A nanobody against a DUF3617 family protein

The surface this nanobody covers, on a DUF3617 family protein from a Verrucomicrobiota bacterium, takes in the end of a helix, the loop after it and several neighbouring strands. All structures and outcomes here are model predictions, plausible but untested.

Target sequence: MNLNPGYIWKRGWAVLVLCMLALGSASARAGDFKFEAQLVWATDDEKSPDNKHKPVDEETRKVFENLPLKWKHFFEVKRETSTVSKGGSKKMAMSERCSIEIRHIEGQKFEVTLFGSKDKVCSKQTQTLEKGKSLVVGGNAPNKTAWLVVLKRIE

Starting nanobody: QVQLVESGGGLVQAGGSLRLSCTASGRTISDWSVAWFRQAPGKEREFLATVYGGDGSTYYMDSVKGRFTISRDKGKNTVYLQMDSLKPEDTAVYYCTAADQGQFINIYWGQGTQVTVSS

Co-folded model of the target and the binder:
Amino acid sequence: MNLNPGYIWKRGWAVLVLCMLALGSASARAGDFKFEAQLVWATDDEKSPDNKHKPVDEETRKVFENLPLKWKHFFEVKRETSTVSKGGSKKMAMSERCSIEIRHIEGQKFEVTLFGSKDKVCSKQTQTLEKGKSLVVGGNAPNKTAWLVVLKRIE
Amino acid sequence: QVQLVESGGGLVQAGGSLRLSCTASGRTISDWSVAWFRQAPGKEREFLATVYGGDGSTYYMDSVKGRFTISRDKGKNTVYLQMDSLKPEDTAVYYCTAADQGQFINIYWGQGTQVTVSS
Repeated sequence: MNLNPGYIWKRGWAVLVLCMLALGSASARAGDFKFEAQLVWATDDEKSPDNKHKPVDEETRKVFENLPLKWKHFFEVKRETSTVSKGGSKKMAMSERCSIEIRHIEGQKFEVTLFGSKDKVCSKQTQTLEKGKSLVVGGNAPNKTAWLVVLKRIE
Repeated sequence: QVQLVESGGGLVQAGGSLRLSCTASGRTISDWSVAWFRQAPGKEREFLATVYGGDGSTYYMDSVKGRFTISRDKGKNTVYLQMDSLKPEDTAVYYCTAADQGQFINIYWGQGTQVTVSS
């Protein structure tokens, strides 16, 4: 029987205070981040490689405006939205060959990982991404085209 | 991980000159396309100039053509924006952006450098 009353009370009270503070802090989950991921097909041809895909909207066109990209025409393939918890991460499948993961680092800083086929990491970048701002990642495709993911923080 | 860093901003009198630099940590950007943008308070981000990675060609907006010169030093892994005949209207935060368009497409932005032109 190994009882140490003197040591237990000091450590017990410190643990109780930390647990109460931690419980209070853990209940404050306001401020999750909301993202819209848009899969975009980029080409120099005026026609989409798939006639079901429509030109990107004006907001998305402004994202590409004057960026030093080698393509002139952009077509929307798919959109998805998702929520990332503070300190958390979320992975979105954009196609059979493309996924994107968003991880919150701190403040408004996020790590974005682009995955290719079989979850091969294709690129990873960390950027500060304020509400309303976008980043662009992607990969080349046949016939001098590309798949781009436009990731916009909407909340 | 690639981070772009702008430098060379500061306070200058109208008619003066500044040279901004854009460098990358962790990667060589000597064959990337690089563009300069600026943003004044309360305004949308404005494109200024590009140097393309392929043939090294350049393009300038009319508002800065003849006053600003974008150039690349491949040996120093740096892109410059030489700004001459500065006006108070040039006051803004200046950003570089660089495009890795090799195997994968990645667009990077710097954090910006403040340029203030006093009259």

Numbering runs sequentially along each chain, without an antibody scheme. At the start, the binder's CDR3 makes backbone hydrogen bonds with the target strand bearing V136 and G138, while its framework rests against target N66 and L67. Each step mutates the best design so far, called the parent.

1. Is the interaction with the target likely to be reinforced by F104Q+I105M+I107S? No, it is likely to be badly undermined. In the parent, binder F104 touches target C122, I105 nestles among target W71, G138, G139 and L148, and I107 meets target L69 and V136. The variant cannot be placed reliably. Two nonpolar side chains become polar, which may be costly, but no single mutation can be blamed.

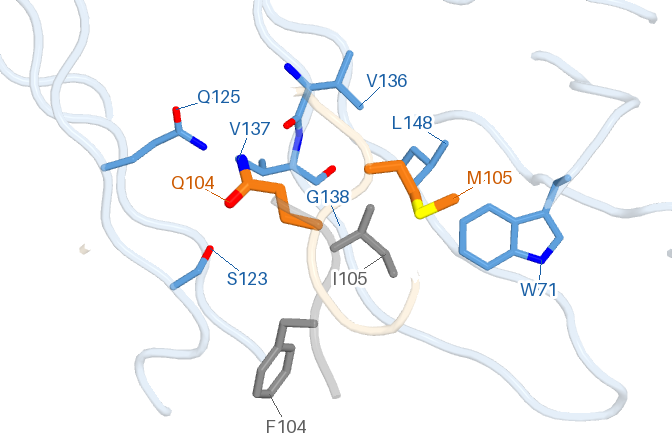
I105M and F104Q overlaid on the earlier pose near target W71, V136 and L148, with old side chains gray, new ones orange and target residues blue. Here and below, any dashes link polar atoms that lie close in one sampled model; the description keeps to bonds found in a majority of the models.

2. Does F104I+I107Y compromise predicted recognition of the target? Yes, severely, and the model finds no dependable binding position. Binder I107 sits against target L69 while its backbone pairs with target V136. A tyrosine ring may be too bulky there, though the ring lost beside target C122 could also matter.

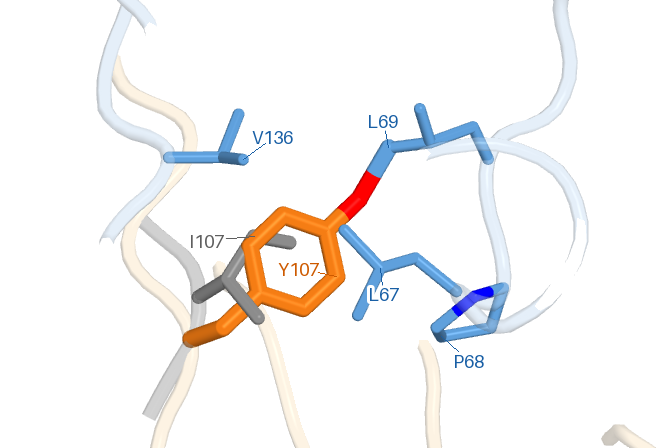
I107Y with target L67, P68, L69 and V136.

3. Is the I107F variant predicted to gain or lose affinity compared with the parent? It loses a great deal in the prediction, and its placement becomes uncertain. Here one mutation stands alone. Phenylalanine is as nonpolar as isoleucine, so the space by target L69 and V136 seems to select for shape as well. The starting design remains the parent.

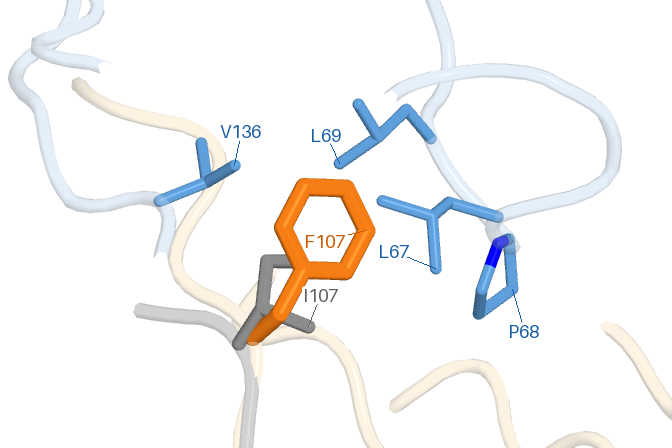
I107F overlaid on the earlier pose beside target L67, L69 and V136.

4. In the computational model, does F104W+I105R+I107M tighten or loosen the complex? It loosens it drastically, leaving no trustworthy arrangement. Arginine brings a charge to where binder I105 lies against the nonpolar W71 and L148 of the target. That is a plausible cause, but the larger ring at 104 and the flexible chain at 107 may share the blame.

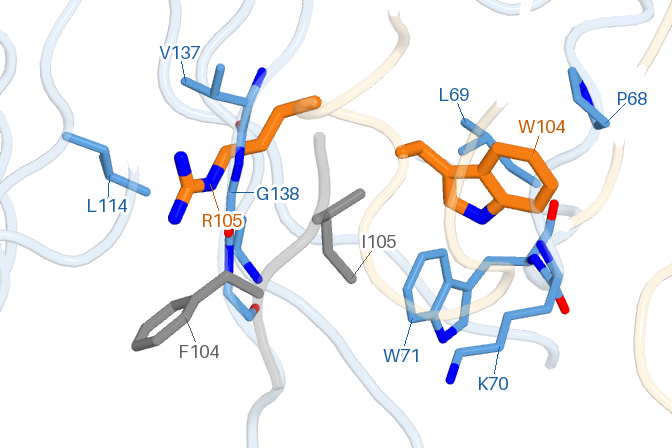
I105R and F104W overlaid on the earlier pose near target L69, W71 and G138.

5. Could T50S+F104Y weaken the interaction? Unlikely; it should strengthen it, and this variant becomes the parent. In CDR2, binder T50 only grazes target N66 and P68, whereas S50 settles against P68. Binder Y104 keeps the contact with target C122. Elsewhere, binder S33 gains a hydrogen bond to the P68 backbone, and binder A35 and A99 reach target L67, suggesting a closer fit around the end of the helix.

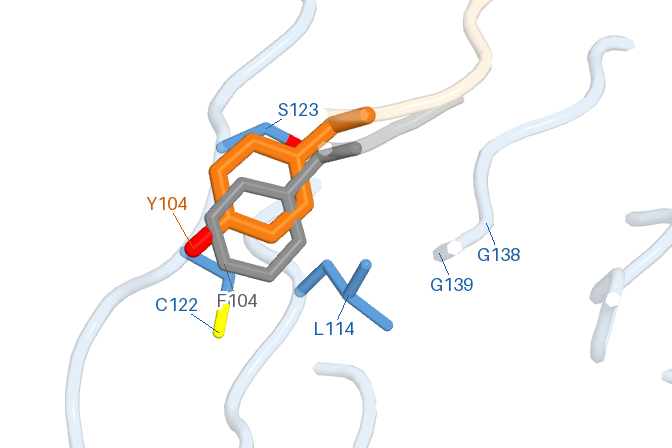
F104Y with target C122, S123 and G138.

6. Does Y104F leave the target bound more firmly than the parent does? No, it is predicted to be held less firmly, so Y104 stays. With S50 retained, this reversal indicates that the tyrosine contributes to the previous gain. Both rings touch target C122, so the contacts do not explain why the hydroxyl helps.

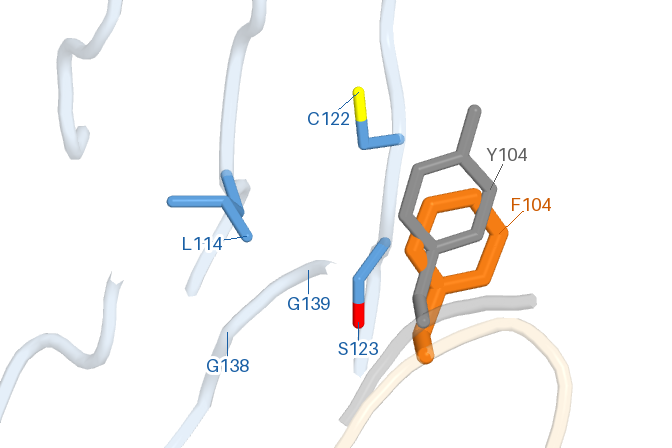
Y104F with target C122, S123 and G138.

7. Is A98P+Y108M likely to reinforce the interaction? No, it probably undermines it greatly, and no reliable complex emerges. In the parent, binder A98 just brushes target L67, and Y108 lies against target Q125. Proline could distort the base of CDR3, and methionine gives up a flat ring and its hydroxyl, but their effects cannot be separated.

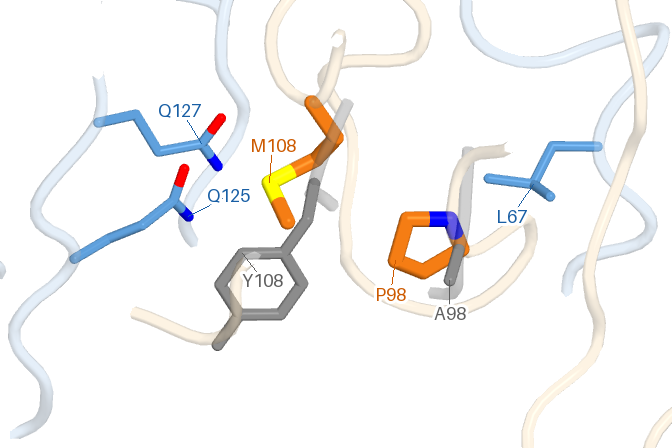
Y108M and A98P overlaid on the earlier pose near target L67, Q125 and Q127.

8. Does S33D+V34L+I107F compromise recognition in the model? Yes, heavily; the binder has no convincing placement. In this parent, binder I107 fits among target F64, L67, L69 and V136, and I107F already fared poorly alone. In CDR1, aspartate would also struggle to replace the hydrogen bond from binder S33 to the target P68 backbone. Little can be learned about V34L, at a position that scarcely reaches target L67.

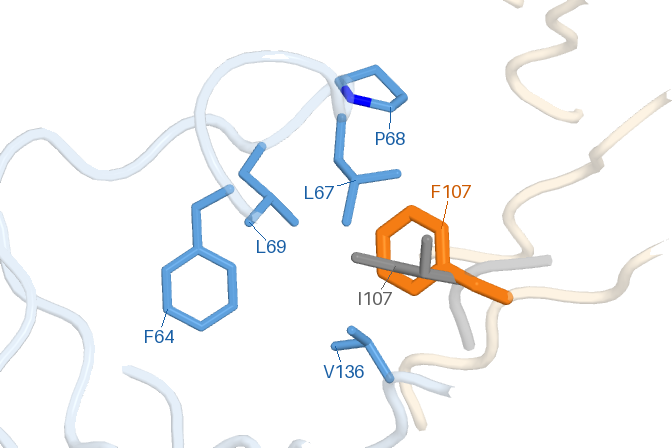
I107F with target F64, L67, L69 and V136.

9. Should the T97V+I105T variant gain or lose affinity relative to the parent? It is expected to lose affinity. Binder T105 keeps the backbone bond to target G138 and still touches W71 and L148, but no longer fits closely against G138, G139 and N140. Binder V97 also draws back from target L67. Threonine may be too small and polar at 105, though either mutation could contribute.

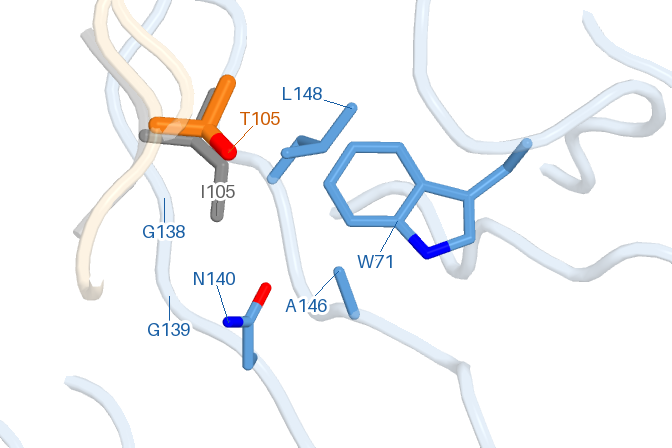
I105T with target W71, G138, G139, N140 and L148.

10. In the model, does N106Y tighten or loosen the complex? It tightens it, and the variant becomes the parent. Binder N106 offers a hydrogen bond to target Q125, whereas Y106 spreads across target S123, Q125 and V137. Binder Y108 now hydrogen-bonds to Q125, and W109 reaches target S134. A broad ring seems to cover this partly polar face of the strands better than a short amide does.

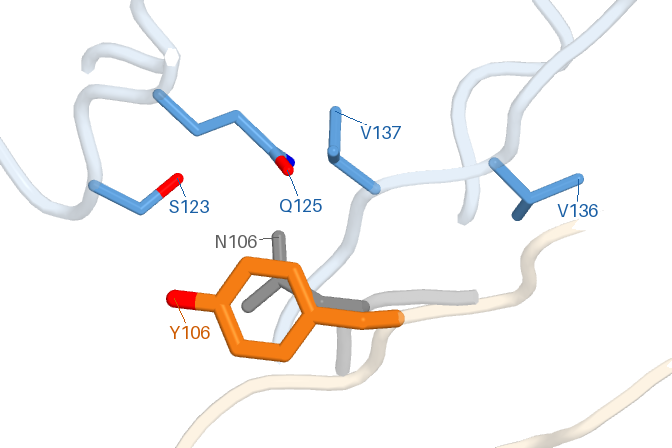
N106Y with target S123, Q125, V136 and V137.

11. Could Y104F weaken the interaction now that Y106 is present? Yes, it likely weakens it greatly, and the model can no longer position the binder with confidence. The direction agrees with step 6, again with S50 present. The parent's contact between binder Y104 and target C122 does not explain so large an effect from one hydroxyl.

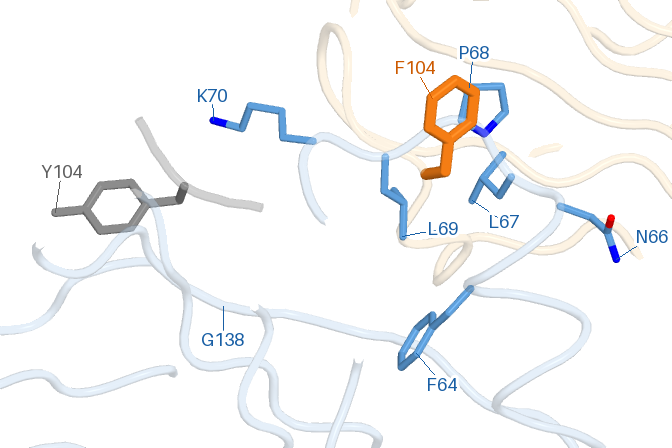
Y104F overlaid on the earlier pose, with target F64, L67, P68 and G138.

12. Does S50V+I105T leave the target more firmly bound than the parent does? No, the prediction is for far looser binding, with an uncertain placement. Valine removes the hydroxyl and adds bulk where binder S50 meets target P68, while threonine shrinks the side chain facing target W71 and L148. Both variants containing I105T fare worse, but neither tests it alone.

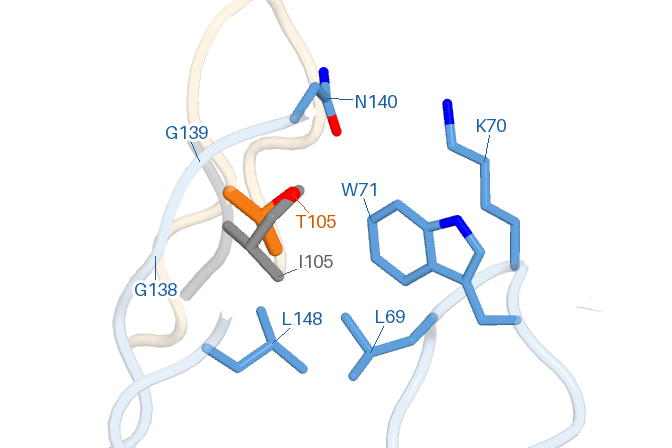
I105T with target W71, G138, G139 and L148.

13. Is the interaction likely to be reinforced by Y104K+I107L+Y108E? No, it is likely much undermined, with no credible complex modelled. Charged chains replace the binder rings that meet target C122 and target Q125 and Q127. Leucine also moves the branch point of the side chain lodged among target F64, L67, L69 and V136. Any of these could hurt.

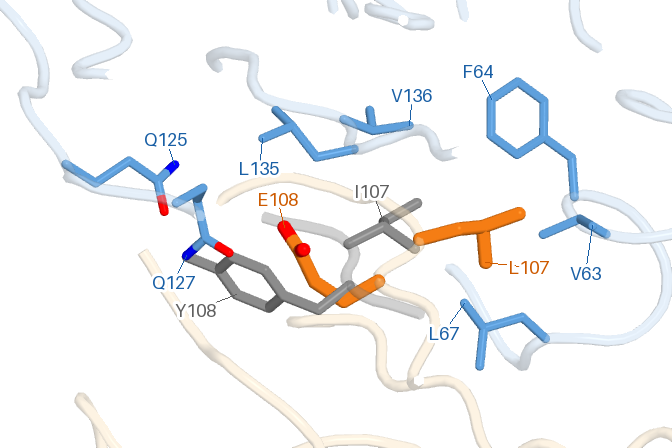
I107L and Y108E overlaid on the earlier pose near target F64, L67, Q125, Q127 and V136.

14. Does T97V+Y106A compromise predicted recognition? Yes, recognition suffers. Binder V97 keeps the contact with target L67 this time, but A106 only skims target Q125, V136 and V137, giving up the tyrosine's broad coverage. That fits the lesson of step 10, although T97V may add to the loss.

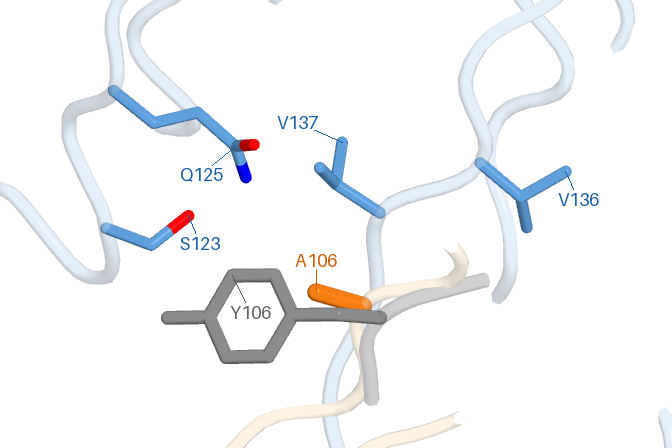
Y106A with target S123, Q125, V136 and V137.

15. Is the S50T+Y52K+Y104F variant expected to gain or lose affinity compared with the parent? It gains predicted affinity and becomes the parent. Binder T50 now hydrogen-bonds to the backbone of target N66 and L67, K52 takes over the contact with target P68, and F104 still touches target C122. Binder S33 loses its hold on P68, and F37 leaves N66. Since Y104F alone is harmful in steps 6 and 11, the preferred ring seems to depend on CDR2, though no single mutation can take the credit.

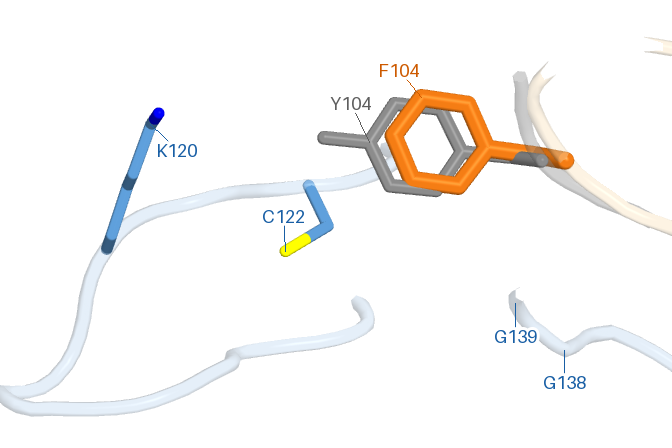
Y104F with target K120, C122, G138 and G139.

16. In the computational model, does Q101E tighten or loosen the complex? It loosens it sharply, leaving the placement in doubt, so Q101 stays. Binder Q101 lies against target L69 and K70 and hydrogen-bonds to the backbone of P68 and K70. Glutamate might look attractive near a lysine, but it cannot donate hydrogen bonds to backbone carbonyls as glutamine can, which probably accounts for the loss.

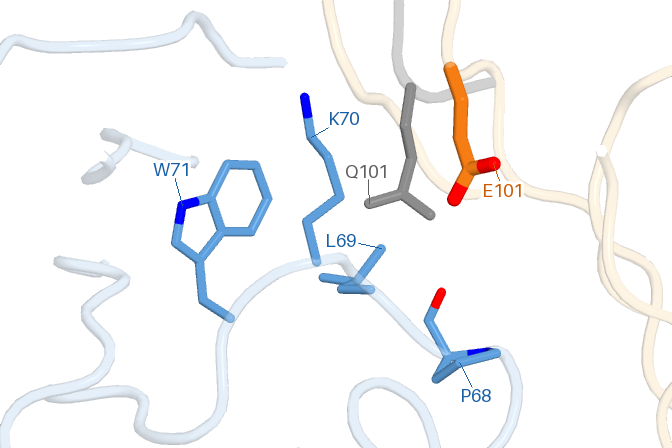
Q101E overlaid on the earlier pose beside target P68, L69, K70 and W71.

The best design overall comes from step 15. It is predicted to bind far better than the start, with a confidently modelled interface. Because positions 50 and 104 return to their original residues, it differs only by Y52K+N106Y.

Final nanobody: QVQLVESGGGLVQAGGSLRLSCTASGRTISDWSVAWFRQAPGKEREFLATVKGGDGSTYYMDSVKGRFTISRDKGKNTVYLQMDSLKPEDTAVYYCTAADQGQFIYIYWGQGTQVTVSS

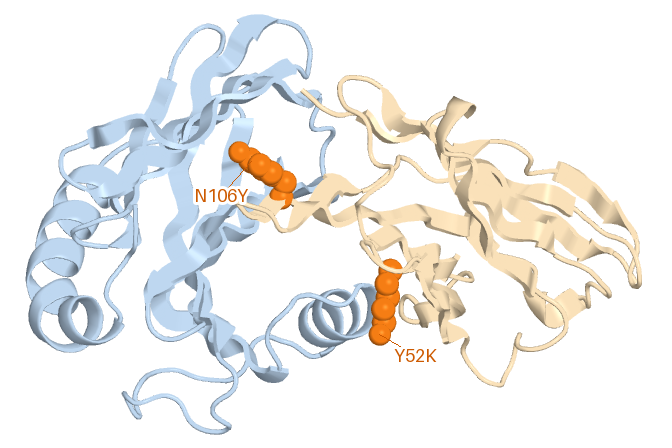
The final complex, with the target pale blue, the binder pale orange and side chains that differ from the start as orange spheres.

The predictions favor a CDR3 that pairs its backbone with target V136 and G138. Isoleucine suits binder position 105, against target W71 and L148, and position 107, among target F64, L67, L69 and V136. Tyrosine at 106 covers target S123, Q125 and V137, and another at 108 meets Q125 and Q127. Glutamine at 101 bonds to the target loop's backbone. Position 104, by target C122, does best with an aromatic ring: tyrosine alongside S50 and Y52, while phenylalanine works alongside T50 and K52. The better designs keep a small hydroxyl side chain at 50, near target N66 to P68.

The clearest things to avoid are phenylalanine at 107 and a negative charge at 101. Polar replacements at 105, charges at 104 or 108, proline at 98 and alanine at 106 also appear only in poorer designs, though always with other mutations.